The target is a PIN domain-containing protein from Cyanophyceae.

Target sequence: MNPVFVDTFYWIALANPRDAWHVRTQEIHKSLMQTKLITTDEVLTEFVNYFSTAGRYTRSGIYQLAQSILQNDRVQVIPQTRESFLGGLTLYSQRFDKGYSLTDCISMQTMSQLEIIGGY

Starting binder: NMTKAELAQVEFELSFNEIIYGILQELLKIMQNILKNATGDDEEIADLKDFIKGLEGFVKTAKDTVEYLEKLKKKGDAEAAAEAAAN

A model of the two together, with the target as the first chain:
């Protein structure tokens, strides 16, 4: 299994025209492997929230997509925990010099705990 | 000829883009079904139709990307097989 972390802006880029494919190259495996996408409840929350001002039909479709992502065997959505939130908040406090969101910090904490070394 | 590292990168990108294409196809199916059952004001339906039109473009781009990567993988596999046979 070749896990790839997917953040909020990547999900948003899928729904709108954007250049989102310059994510760092992964040289994890030399054999043919199926890729598994890793994301988090927090990333999905931000994704769904991005469409909060869209019309009701678009919002309904984004809801249904989120449910489909949660059921997709090729995607693993890491549930929010108190530990992930507090770990993210600690990293946030250590990097005031960066423009990282709390969600970015939670994502970085989650990737570190799962030993994921690459993402989109 | 592709190096082993280049072929591995193509294989990774193909696998990744196959998932993305599948997710975009599912979103298109969802939105088309919503449109089929929609009974609302004309502006809301027009907005949904515009979203679907843009999404159709993304689905086509994703399909073309997968097809391109499939051709590139086929080429790399053939090159690797030829090199193995020459040794």
């Amino acid at each position: 299994m070749n896990p790839v972390f997917v953040d909020t802006f990547y999900w948003i880029a899928l729904a709108n025209p954007r250049d989102a494919w310059h994510v760092r190259t992964q040289e994890i495996h030399k054999s043919l492997m199926q890729t598994k996408l890793i994301t988090t409840d927090e990333v999905l929350t931000e994704f769904v929230n991005y469409f909060s001002t869209a019309g009701r039909y678009t919002r309904s479709g984004i809801y249904q997509l989120a449910q489909s992502i949660l059921q997709n065997d090729r995607v693993q959505v890491i549930p929010q925990t108190r530990e992930s939130f507090l770990g993210g908040l600690t990293l946030y406090s250590q990097r005031f010099d960066k423009g990282y969101s709390l969600t970015d910090c939670i994502s970085m904490q989650t990737m570190s705990q799962l030993e994921i070394i690459g993402g989109y | 000829n592709m190096t082993k590292a280049e072929l591995a990168q193509v294989e990774f990108e193909l696998s990744f883009n196959e998932i993305i294409y599948g997710i975009l196809q599912e979103l298109l199916k969802i939105m088309q079904n919503i449109l089929k059952n929609a009974t609302g004001d004309d502006e809301e339906i027009a907005d949904l139709k515009d979203f679907i039109k843009g999404l159709e473009g993304f689905v086509k781009t994703a399909k073309d990307t997968v097809e391109y990567l499939e051709k590139l993988k086929k080429k790399g596999d053939a090159e690797a097989a030829a090199e193995a046979a020459a040794n």

All structures and binding effects here are computed rather than measured, and they may be mistaken.

The first candidate is F12I+M31Q+L48T, which according to the prediction makes the binder worse at holding the target. In the starting binder, F12 and M31 on helix 1 rest against target V4 and Y120 and target T58 and G61, respectively, while L48 on helix 2 meets target Y57. The swaps shrink or add polarity to these hydrophobic side chains, and the binder can no longer be placed reliably. Lost packing is a plausible cause, though no swap can be singled out.

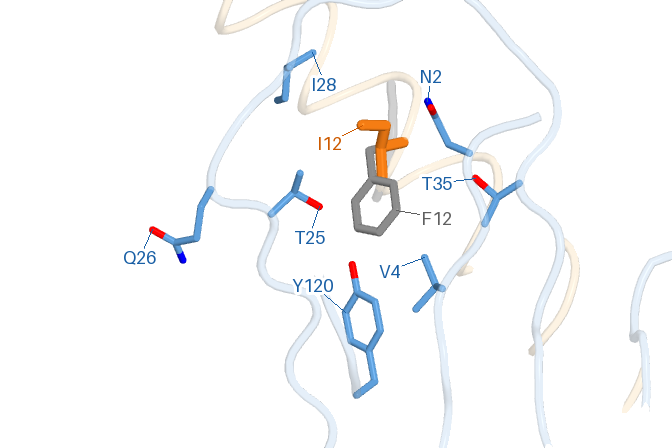
F12I near target V4 and Y120, with the old side chain gray, the new one orange and target residues blue. The close-ups each come from a single predicted structure, whose polar contacts are dashed; a bond that most other predictions lack is treated as absent in the text.

Following Q9Y+E26L+E44F, the binder is expected to bind far less tightly than the incumbent, still the starting design. Binder Q9 and E26 only graze the target, but E44 on helix 2 lies against target R56 and Y57 and forms a salt bridge with the arginine. Phenylalanine cannot pair with that charge, which may be why no convincing pose emerges.

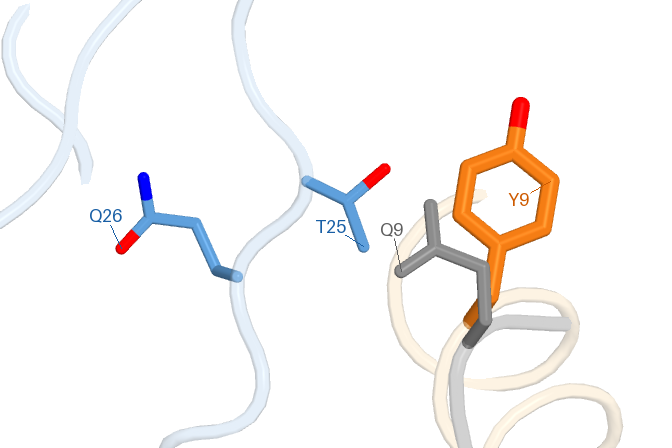
Q9Y beside target T25 and Q26, with the variant laid onto the earlier pose.

The M31V+G40Y+K73L candidate, set against the incumbent, is a much weaker predicted binder, with an uncertain placement. Valine shortens the binder's reach toward target T58 and G61, and tyrosine replaces a flexible loop glycine near target R56 and Y57. Either seems a likelier culprit than the swap at binder K73, which has no lasting target contact.

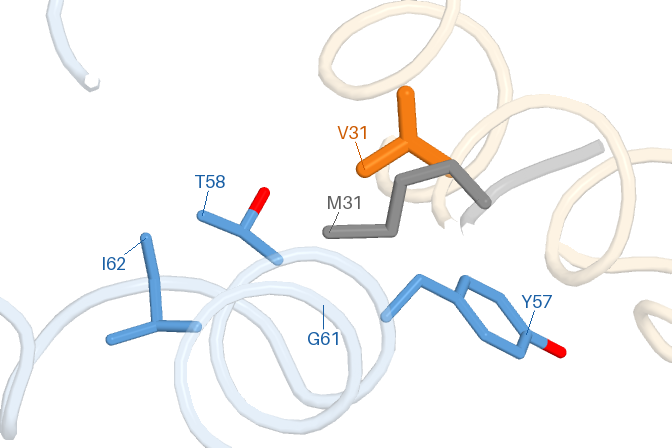
M31V with target Y57, T58, G61 and I62.

As a result of S15E, predicted affinity is neither gained nor lost, and the incumbent stays. Binder S15, on helix 1, hydrogen-bonds to target T35, including its backbone, and to R74. Glutamate only brushes them, so these bonds may be worth less than they look.

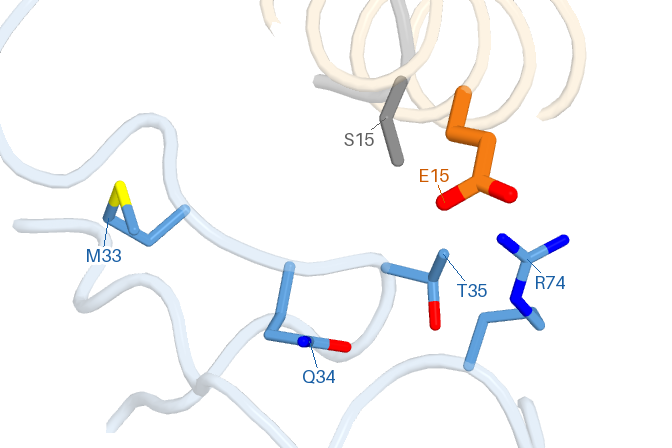
S15E next to target T35 and R74.

The E11T+N17Y+M31L candidate is modelled to engage the target about as strongly as the incumbent, and is set aside. Binder position 11 remains marginal and position 17 remains out of steady contact. L31 touches target T58 and G61 more lightly than methionine does, but the pose shifts and binder L27 reaches target I62, perhaps in compensation.

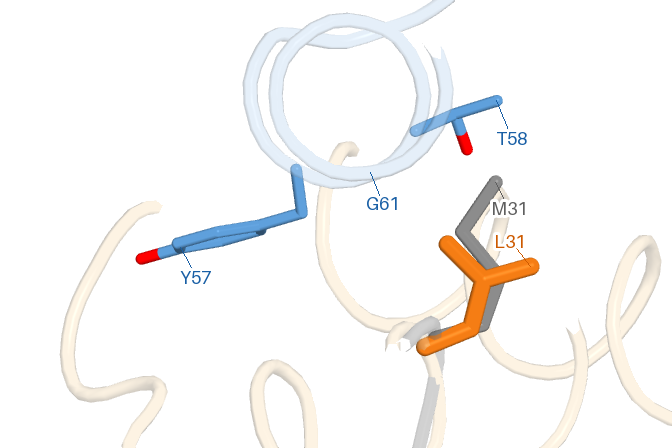
M31L near target Y57, T58 and G61, with the old binder laid onto the new pose.

Taken as a set, F12Y+F16H+L48K appears to disfavor binding heavily in the prediction. In the incumbent, F12 meets target V4 and Y120, F16 meets target Y10, L37 and Y120, and L48 meets target Y57. Each swap adds polarity or charge at a hydrophobic contact, which could be costly, but there is no trustworthy pose to inspect.

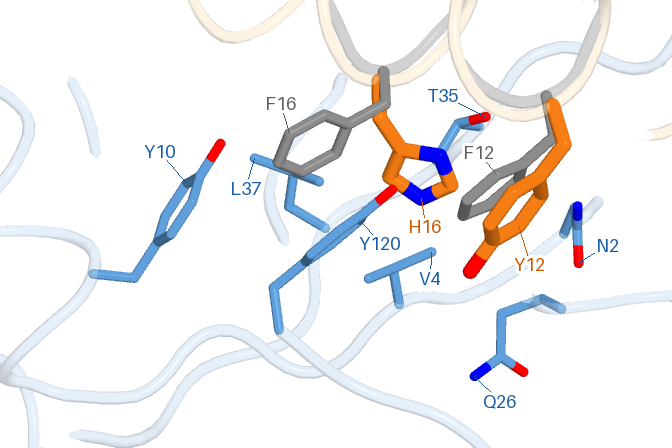
F12Y+F16H among target V4, Y10, L37 and Y120, with the variant laid onto the earlier pose.

According to the prediction, I19W makes the binder far worse at holding the target. Binder I19 sits partway along helix 1, against target T35, L37 and R74. With tryptophan there, the binder finds no settled position. The likely reading is that the site accommodates a compact aliphatic side chain and has no room for an indole.

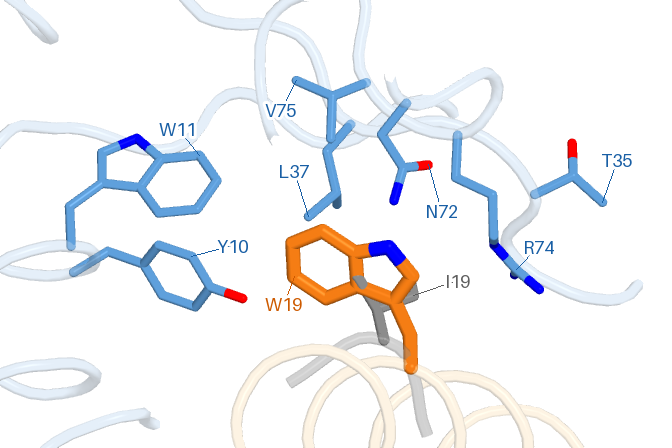
I19W surrounded by target Y10, W11, T35, L37 and R74.

Following L27F, the binder is expected to bind far more tightly, and this candidate becomes the incumbent. Leucine at this helix 1 position reaches only target L65, whereas phenylalanine also meets A15, G61 and I62. The broad ring probably fills a hydrophobic hollow that leucine leaves partly empty. Elsewhere, binder E13 gains a hydrogen bond to target T25, and binder M31 lets go of target T58.

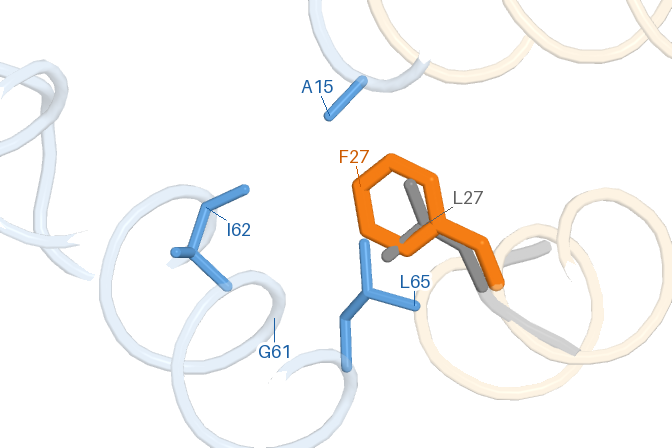
L27F among target A15, G61, I62 and L65.

Set against the new incumbent, Q9Y+I23L+L48F is a weaker predicted binder and is dropped. Binder Q9 now hydrogen-bonds to the backbone of target Q26 and I28, whereas tyrosine merely leans on I28. Binder L23 and F48 keep their target partners, W11 and Y57. Binder E13 also loses target T25, so the missing polar contacts may outweigh new packing against target S68 and R56.

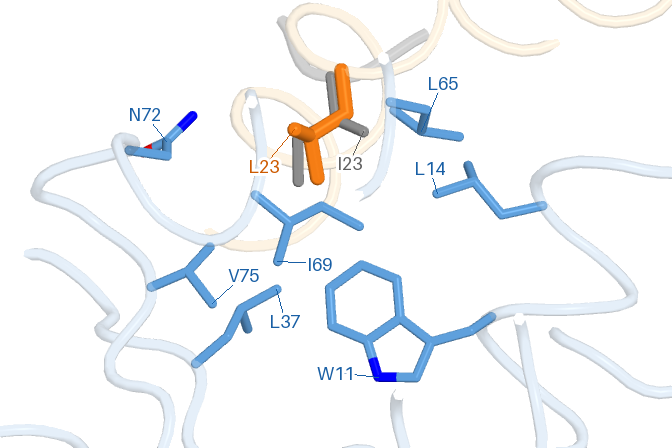
I23L with target W11, L14, L37 and L65.

As a result of I20E+T39P+F58R, predicted affinity is gained, and all three swaps enter the incumbent. Binder E20 keeps isoleucine's packing with target Y10, L14 and W21 and adds a hydrogen bond to Y10. On helix 2, F58 lies against target L14, N16 and P17; arginine instead lies along P17 and W21 and bonds to the backbone of A13, N16 and D19, a natural job for a guanidinium group. Binder D47 and D50 also gain salt bridges to target R18. These additions presumably outweigh the backbone hydrogen bonds to target Y57 lost from binder loop positions 39 and 40, though the credit cannot be divided.

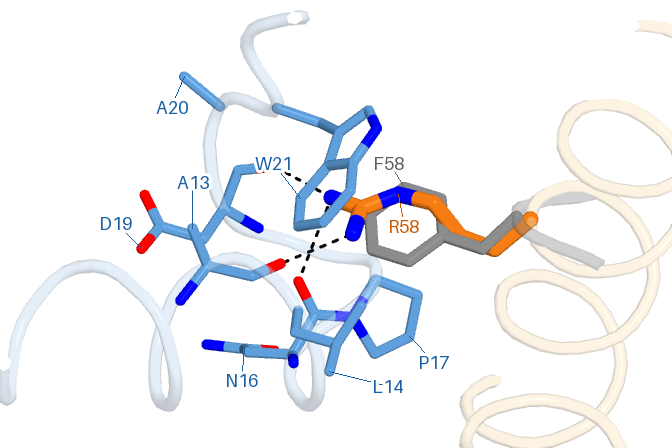
F58R with target A13, N16, P17, D19 and W21.

The F16L candidate engages the target about as strongly as the incumbent in the model, and is not adopted. The binder's ring sits against target Y10, L37 and Y120, while leucine only skims that area, and binder Q9 loses its bond to target Q26. Apparently the ring's packing contributes little.

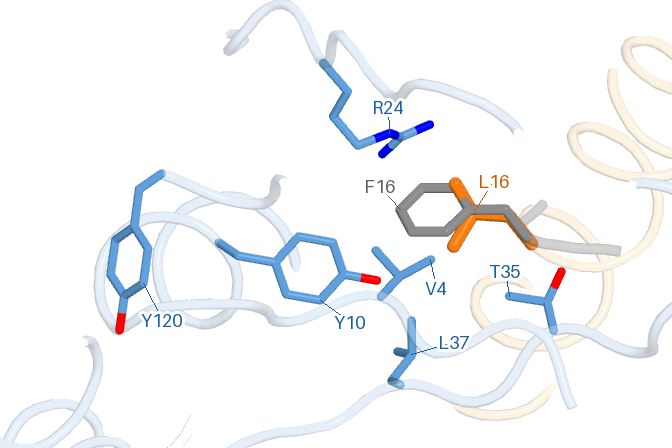
F16L near target Y10, T35, L37 and Y120.

Taken on its own, F12M appears binding-neutral in the prediction, so F12 stays. In the incumbent this ring covers target N2, V4, Q26 and I28. Methionine makes only glancing contacts there, while binder F16 picks up target T35. An aromatic side chain seems optional at position 12.

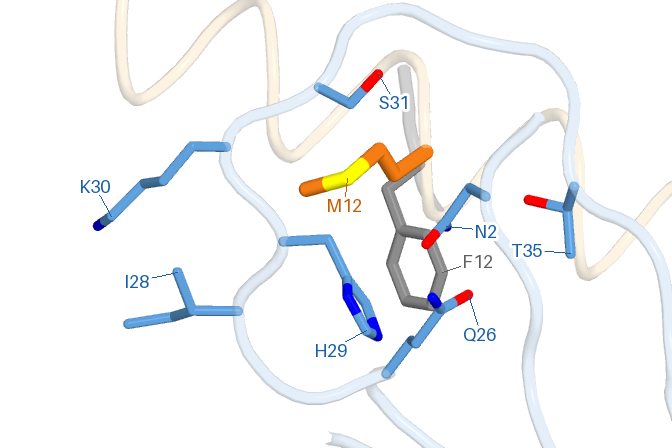
F12M near target N2, Q26, I28 and T35.

According to the prediction, L55M makes the binder no better or worse at holding the target, and it is not kept. The longer side chain on helix 2 turns a faint touch on target P17 into real packing. Binder E20 loses target L14, however, and binder D47 its salt bridge to target R18, so the changes may cancel.

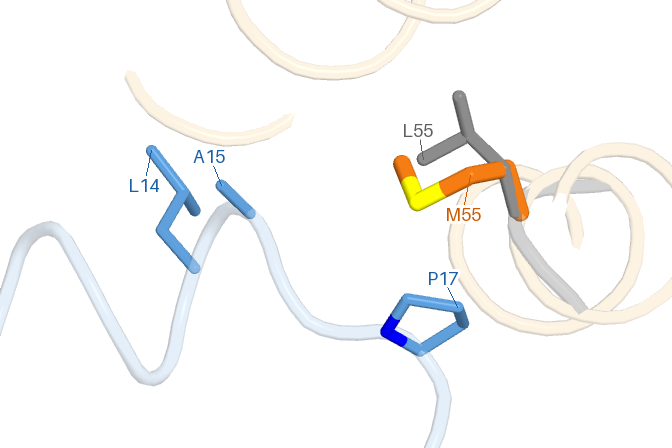
L55M beside target L14, A15 and P17.

Following F16S, the binder is expected to bind about as tightly as the incumbent, which stands. Serine gives up the packing against target Y10, L37 and Y120 and just grazes T35. The contacts do not explain why this costs nothing, but it agrees with F16L: in this background, position 16 seems not to need bulk.

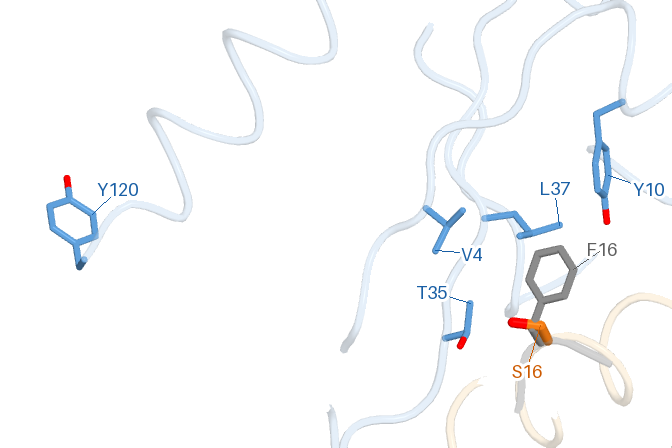
F16S with target Y10, T35, L37 and Y120.

The F12Y+A38S+D47N candidate, set against the incumbent, is an equivalent predicted binder and goes no further. Binder Y12 retains most of the ring's packing and adds hydrogen bonds to target Q26 and Y120. In the binder's loop, S38 meets target Y57 as alanine does, but neutral N47 loses the salt bridge to target R18. Gain and loss may balance, or both may be small.

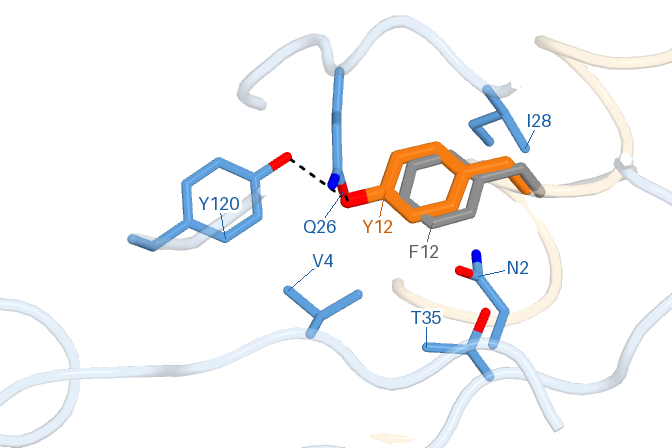
F12Y among target V4, Q26, I28 and Y120.

With L48V, computed affinity is neither gained nor lost, and leucine is retained. The smaller valine still reaches target Y57 from helix 2. Binder D47 and D50 lose their salt bridges to target R18, and binder Q9 its bond to target Q26, which suggests that those polar contacts are dispensable.

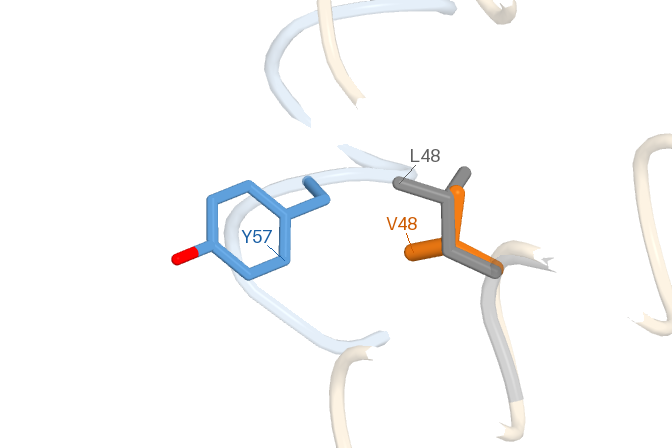
L48V beside target Y57.

The I34N+L48H+F51Q candidate is predicted to engage the target less strongly than the incumbent, and is discarded. Binder I34 trades packing against target Y57 and S60 for asparagine's hydrogen bonds to the Y57 backbone and Q64. Binder H48 stays on target Y57, while Q51 bonds to target T58 in place of the ring's contact with P17. Binder M31 and I45 also lose packing, so the new bonds probably fail to repay the lost hydrophobic contact.

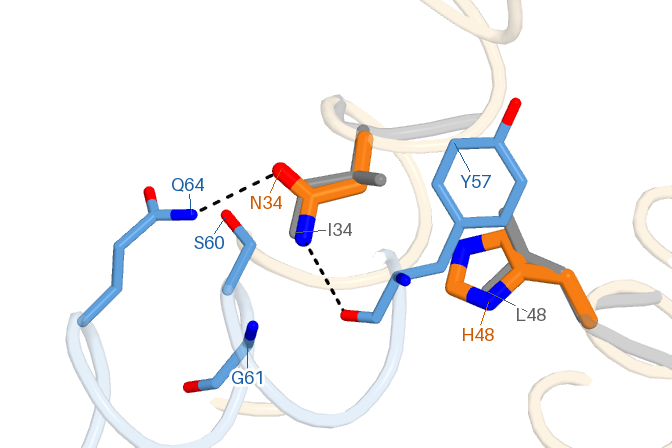
I34N+L48H around target Y57, S60, G61 and Q64.

On its own, F51Y appears neutral for predicted binding, leaving the incumbent in place. The ring on helix 2 keeps target P17 and adds T58, and the new hydroxyl bonds to the backbone of target A15. That bond may only repay the cost of taking the hydroxyl out of water.

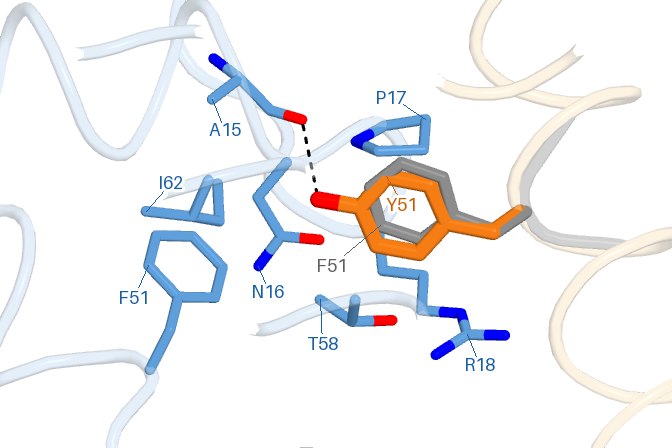
F51Y near target A15, P17 and T58.

According to the prediction, E20L+L24P+P39E makes the binder far worse at holding the target. Binder L20 keeps target L14 but gives up W21 and the hydrogen bond to Y10. Binder P24 still touches target L14, yet proline in mid-helix is likely to distort helix 1, and binder F16, M31 and I45 all lose contacts. Backbone bonds from binder E39 to target R56 and Y57 do not rescue the combination.

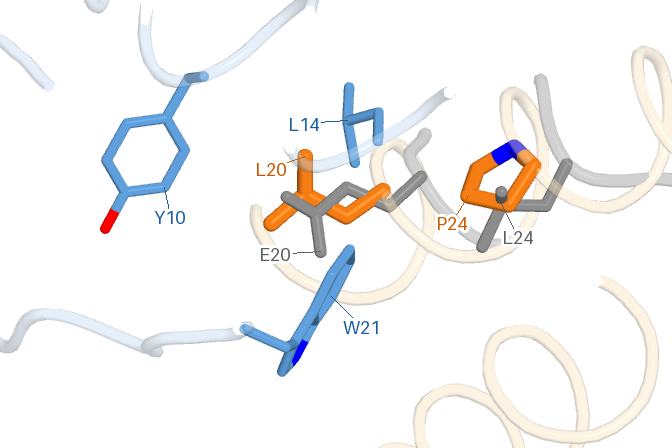
E20L+L24P with target Y10, L14 and W21.

The best design overall is therefore the start with I20E+L27F+T39P+F58R, predicted to bind far better than the starting binder and modelled with a confident interface.

Final binder: NMTKAELAQVEFELSFNEIEYGILQEFLKIMQNILKNAPGDDEEIADLKDFIKGLEGRVKTAKDTVEYLEKLKKKGDAEAAAEAAAN

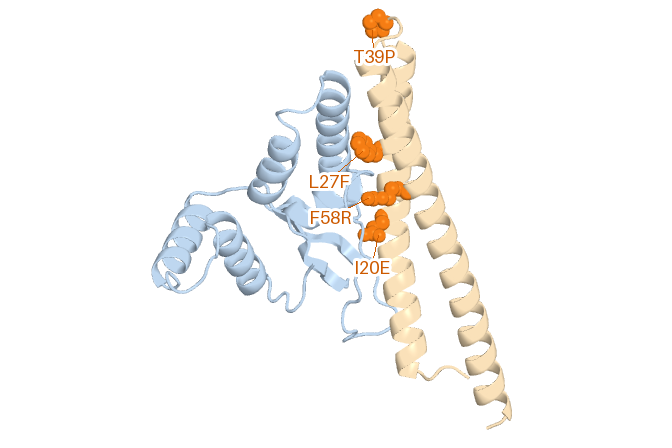
The final complex, with the target pale blue, the binder pale orange and the side chains of I20E+L27F+T39P+F58R as orange spheres.

The predictions favor a binder whose helix 1 presents a well-fitted hydrophobic face. The clearest preferences are phenylalanine at binder position 27, against target A15, G61, I62 and L65, and a compact side chain such as isoleucine at 19, against target T35, L37 and R74. Binder I23, L24, I30 and M31 continue that face, while binder I34, I45 and L48 gather around target Y57 and binder E44 pairs with target R56. Binder E20 and R58, favored as a set with P39, suggest that polar side chains suit the region from target Y10 to W21 when they both pack and hydrogen-bond.

The predictions leave latitude at binder positions 12, 15 and 16, and accept valine at 48, tyrosine at 51 and methionine at 55. They disfavor tryptophan at 19 and, on the weaker evidence of combined swaps, proline within helix 1, loss of the acid at 44, and polar replacements for the hydrophobic side chains around target Y57. Extra hydrogen bonds or salt bridges alone are no assurance of tighter predicted binding.